# A nanobody against ribosome-binding factor A

The target is ribosome-binding factor A from Actinomycetota: MSRGDRMRRINSILKEAIAEHVADLKDPRLGFVTITGVDANPDLRTARVFFSVLGSPEEKTSSLEALTAASSKIRTEIGQEIRMKYTPALTFVVDEAIERGAHIASILHEIEIADAAAREPDSD

The starting nanobody, numbered sequentially along its chain: EVQLQESGGGLVQAGGSLRLSCAASGSSLSIYSAGWYRQAPGKQREVVAVIYGDGSTKYVDSVKGRFTISRDNAKNTVYLQMNSLKPEDTAVYYCNVRFDTDEGYGEWGKGTLVTVSS

All structures and binding effects here are computed estimates, and confirming them would take experiments.

## CDR3 and CDR2 at the target's Pro28, Glu59 and Lys26

We begin with Thr101Ser in the binder's CDR3, where the threonine only grazes the target's Pro28. The variant ranks about the same, so the starting design remains the current lead. Serine makes no lasting contact, while the binder's Arg98 trades a hydrogen bond to the Pro28 backbone for a salt bridge with the target's Glu59. Threonine's methyl group seems to matter little.

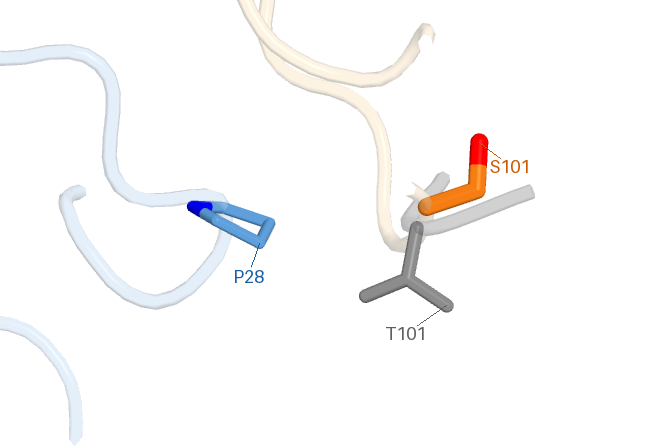
Thr101Ser beside Pro28, with the old side chain in gray, the new one in orange and the target's residues in blue. Dashes in these pictures mark polar contacts in a single prediction; the description keeps to bonds found in a majority of the models.

Next is Tyr52Leu, in CDR2. The tyrosine rests against the target's Glu59 and hydrogen-bonds to both it and the Leu54 backbone. This variant ranks lower. It has no reliable modelled pose, but leucine's side chain cannot form hydrogen bonds, which probably makes it a poor neighbor for a carboxylate.

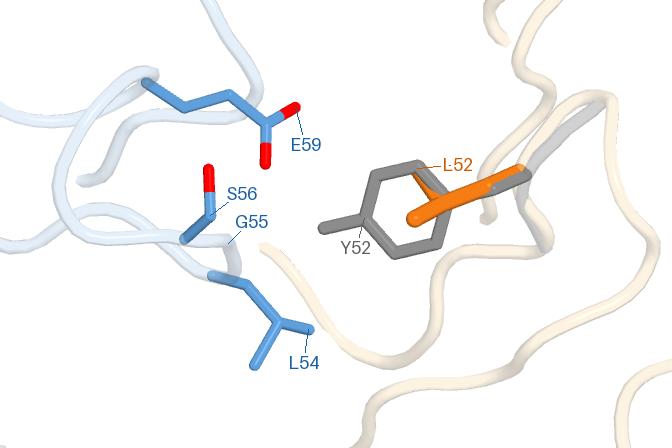
Tyr52Leu overlaid on the earlier pose, near the target's Leu54 and Glu59.

Back in CDR3, Tyr105Glu replaces a ring that lies against the target's Lys26. The result is a large predicted loss. We might expect glutamate to pair with lysine, yet no convincing complex emerges. Perhaps the charge sits badly near the target's Asp24.

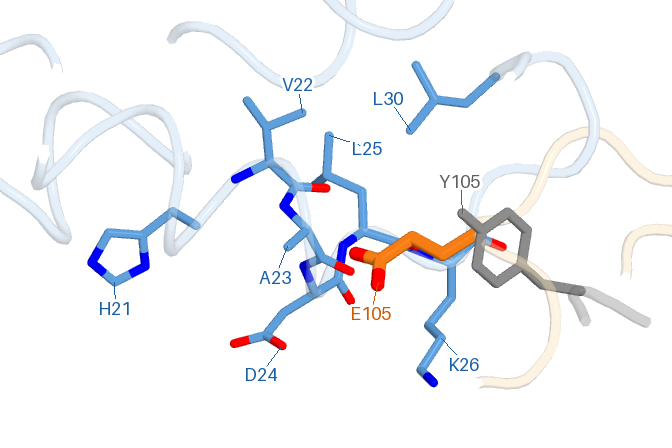
Tyr105Glu overlaid on the earlier pose, by the target's Asp24 and Lys26.

## Around the target's Phe32

Now consider Val50Glu + Asn96Gly + Arg98Lys + Thr101Ala. The binder's Val50 packs against Phe32 and Leu54, Asn96 brushes Phe32, and Thr101 brushes Pro28. Arg98 hydrogen-bonds to the backbone of Pro28 and Leu30 and lies along Leu30, Gly31 and Phe32.

Together, these mutations rank far lower. The pose is uncertain, and we cannot single out a cause. Burying glutamate against hydrophobic residues and losing arginine's branched hydrogen-bonding group are both plausible costs.

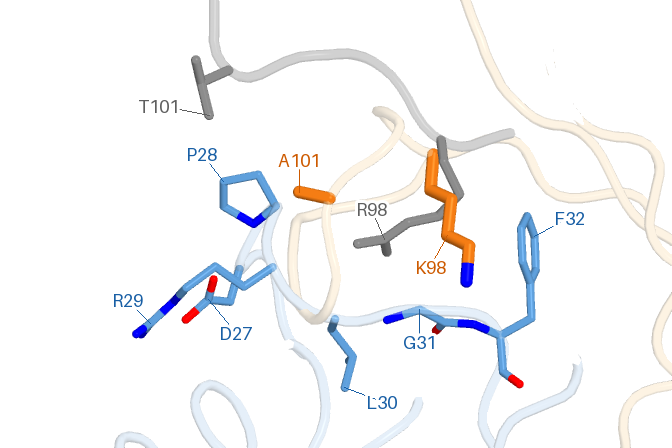
Arg98Lys and Thr101Ala overlaid on the earlier pose, along the target's Asp27 to Phe32.

In CDR1, Ser33Trp changes a small residue that sits against the target's Phe32. The variant is predicted to bind more weakly. With no dependable pose, we can only infer that the bulky indole lacks room.

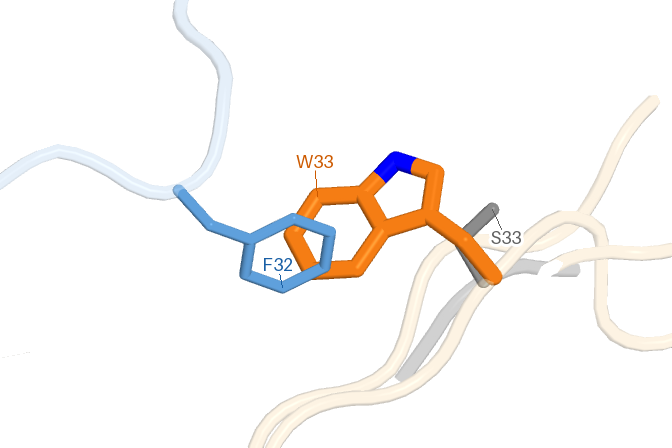
Ser33Trp overlaid on the earlier pose, beside the target's Phe32.

Arg98Asp alters just the arginine that holds the target's Pro28 to Phe32 loop. It ranks much lower, and the model cannot place it with confidence. Aspartate is short and cannot donate hydrogen bonds to backbone carbonyls, so it probably forfeits both the polar contacts and the packing.

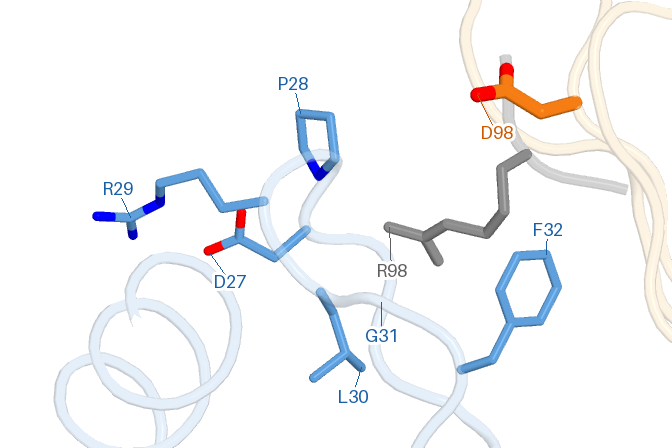
Arg98Asp overlaid on the earlier pose, facing the target's Pro28, Leu30, Gly31 and Phe32.

## The flanking loops at Leu54 and Lys26

With Lys58Tyr, we turn to a CDR2 lysine that lies across the target's Leu54 and Gly55. Here we get a predicted loss. No clear pose results; a flexible chain may follow this surface better than a rigid ring.

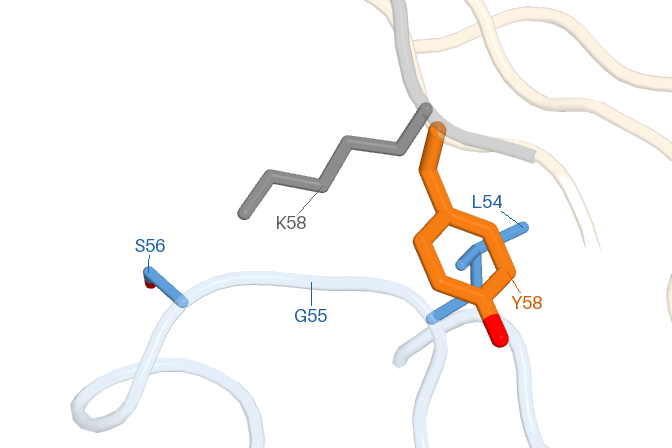
Lys58Tyr overlaid on the earlier pose, near the target's Leu54, Gly55 and Ser56.

Tyr105Pro revisits the tyrosine leaning on the target's Lys26. This one is predicted to bind far more weakly. Its placement is unresolved, but proline restricts the backbone and removes an amide hydrogen, either of which could disturb CDR3.

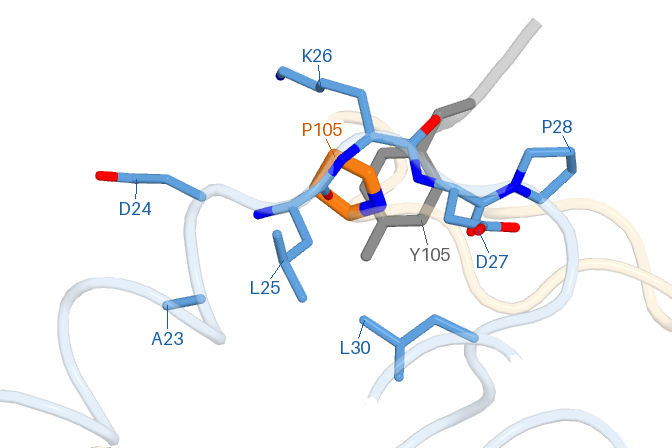
Tyr105Pro overlaid on the earlier pose, by the target's Lys26 and its neighbors.

## CDR1 facing Phe32

Gly35Ile adds a side chain where the binder only just reaches the target's Phe32. The variant ranks lower and lacks a trustworthy pose. Glycine may be leaving space that the phenyl ring or neighboring binder residues need.

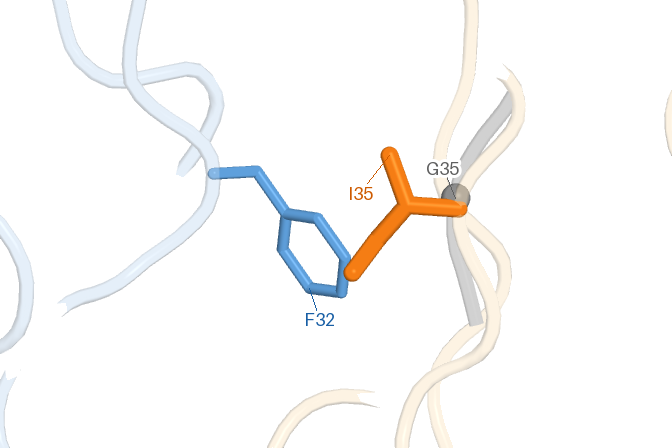
Gly35Ile overlaid on the earlier pose, beside the target's Phe32.

Ser33Ala removes the hydroxyl from the serine touching Phe32. This brings a predicted gain, and the variant becomes the current lead. Alanine keeps the contact, and the binder's Tyr52 now meets Phe32 too. Arg98 gains a hydrogen bond to the Gly31 backbone, while losing its Pro28 bond and its packing against Leu30. A small nonpolar group likely suits the ring better than a hydroxyl does.

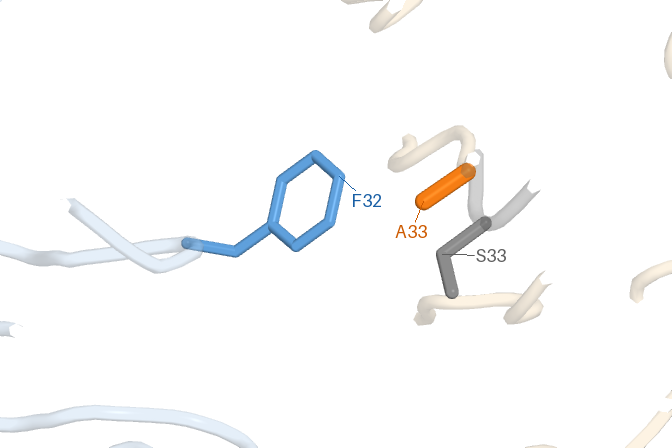
Ser33Ala next to the target's Phe32.

On this new background, Gly35Ser changes the glycine at the edge of Phe32. The predicted loss is large. No firm pose is found, and since even serine is costly, the space may be both tight and unfriendly to polar groups.

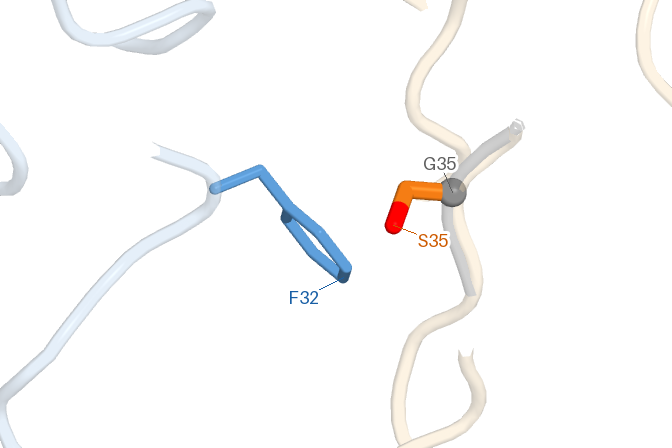
Gly35Ser overlaid on the earlier pose, beside the target's Phe32.

## Glu59 and the edges of the interface

Tyr52Gln replaces a tyrosine that now packs against the target's Phe32 and Glu59 and hydrogen-bonds to Glu59 and the Leu54 backbone. The variant is predicted to bind more tightly and takes over as the current lead. Glutamine keeps only the Glu59 hydrogen bond. Elsewhere, the binder's Asn96 settles against Phe32, and its Gly106 backbone bonds to Lys26. Set beside the leucine result, this suggests that a hydrogen-bond donor matters more here than a ring.

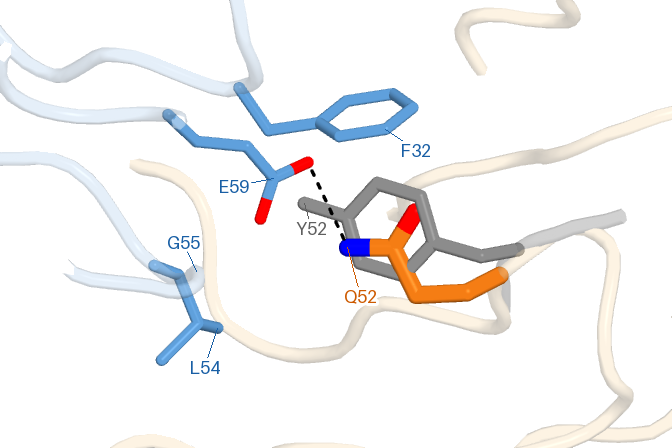
Tyr52Gln among the target's Phe32, Leu54, Gly55 and Glu59.

In CDR3, Glu107Tyr removes a salt bridge to the target's Lys26. It ranks higher, so we carry it forward. Tyrosine finds no steady partner on the target, and the Gly106 bond to Lys26 disappears too. The contacts do not explain this gain.

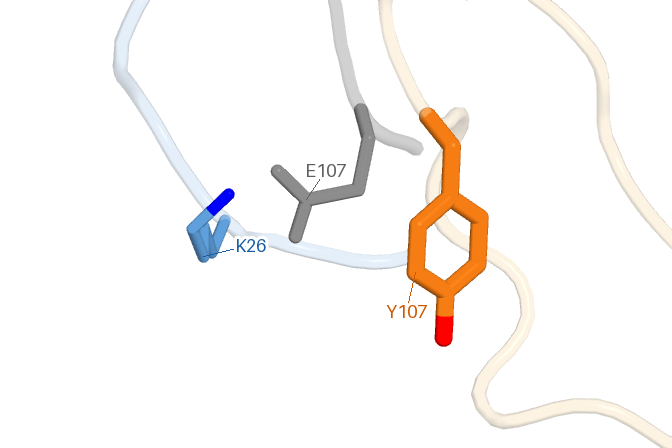
Glu107Tyr near the target's Lys26.

Lys58Trp returns to the lysine spanning the target's Leu54 and Gly55. The variant falls far lower in rank, without a credible pose. As with tyrosine, a broad, stiff ring seems ill suited to this spot.

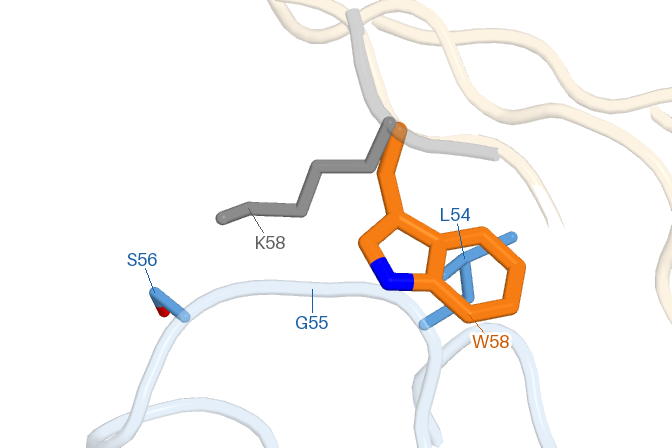
Lys58Trp overlaid on the earlier pose, near the target's Leu54, Gly55 and Ser56.

## CDR1 and CDR3 along Lys26 to Phe32

Gly35Asp puts a charge where glycine skims the target's Phe32. Predicted binding is much weaker. The pose is again uncertain, but burying a carboxylate beside a phenyl ring would probably be expensive.

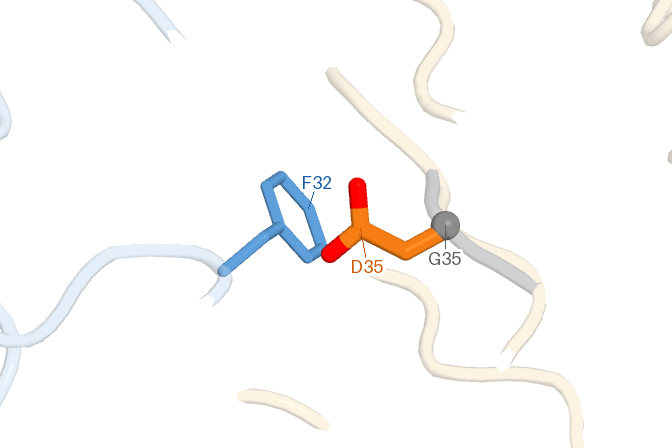
Gly35Asp overlaid on the earlier pose, beside the target's Phe32.

Now take Leu29Ala + Glu103Gly + Tyr105Ser + Gly106His. The binder's Leu29 and Gly106 have no stable target contacts, Glu103 grazes Pro28, and Tyr105 lies against Lys26. The combination ranks higher and becomes the current lead.

Ala29 still makes no steady contact, and Gly103 still only grazes Pro28. Ser105 hydrogen-bonds to the Lys26 backbone. His106 bonds to the backbone of Leu30 and Gly31 and packs against both, as well as Phe32. This firmer hold on the loop is a plausible explanation, although no mutation can be credited alone.

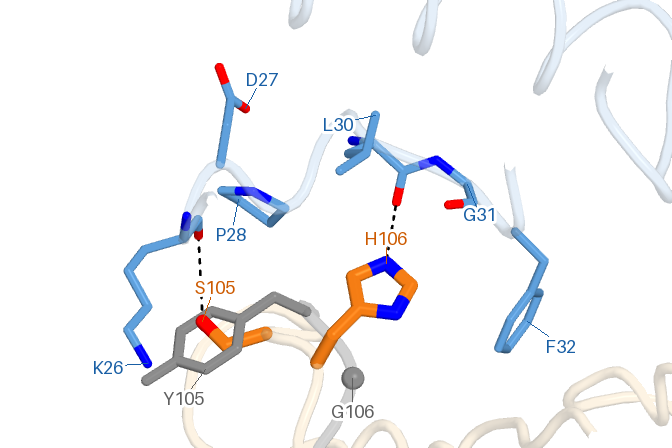
Gly106His and Tyr105Ser along the target's Lys26 to Phe32.

## What the target wants

The best design carries Leu29Ala + Ser33Ala + Tyr52Gln + Glu103Gly + Tyr105Ser + Gly106His + Glu107Tyr. It ranks far higher than the start, with a confidently predicted interface.

Its sequence is: EVQLQESGGGLVQAGGSLRLSCAASGSSASIYAAGWYRQAPGKQREVVAVIQGDGSTKYVDSVKGRFTISRDNAKNTVYLQMNSLKPEDTAVYYCNVRFDTDGGSHYWGKGTLVTVSS

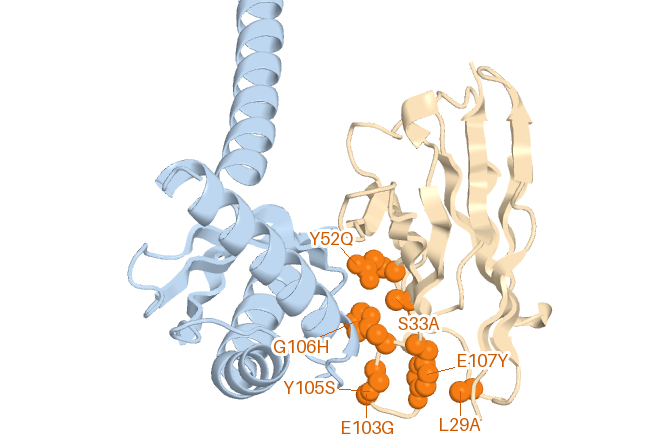
The final complex, with the target in pale blue, the binder in pale orange and side chains that differ from the start as orange spheres.

The predictions favor a close fit around the target's Phe32, supplied by the binder's Ala33, Tyr37, Val47, Val50, Asn96, Arg98 and His106. Position 33 does best small and nonpolar, and position 35 as glycine.

Around that core, they favor hydrogen bonds: Arg98, Ser105 and His106 to the backbone of the target's Lys26 to Gly31 loop, and Gln52 to its Glu59. The flexible Lys58 is preferred over Leu54 and Gly55, while the salt bridge from position 107 appears dispensable. In the binder's framework, Tyr37, Gln44 and Val47 hydrogen-bond along the target's Val33 to Ile35 strand, and Trp108 to its Ala23 backbone, though no variant tests these residues.

The predictions argue against bulk at binder position 33, any of the side chains tried at 35, leucine at 52, aromatic rings at 58, aspartate at 98, and glutamate or proline at 105.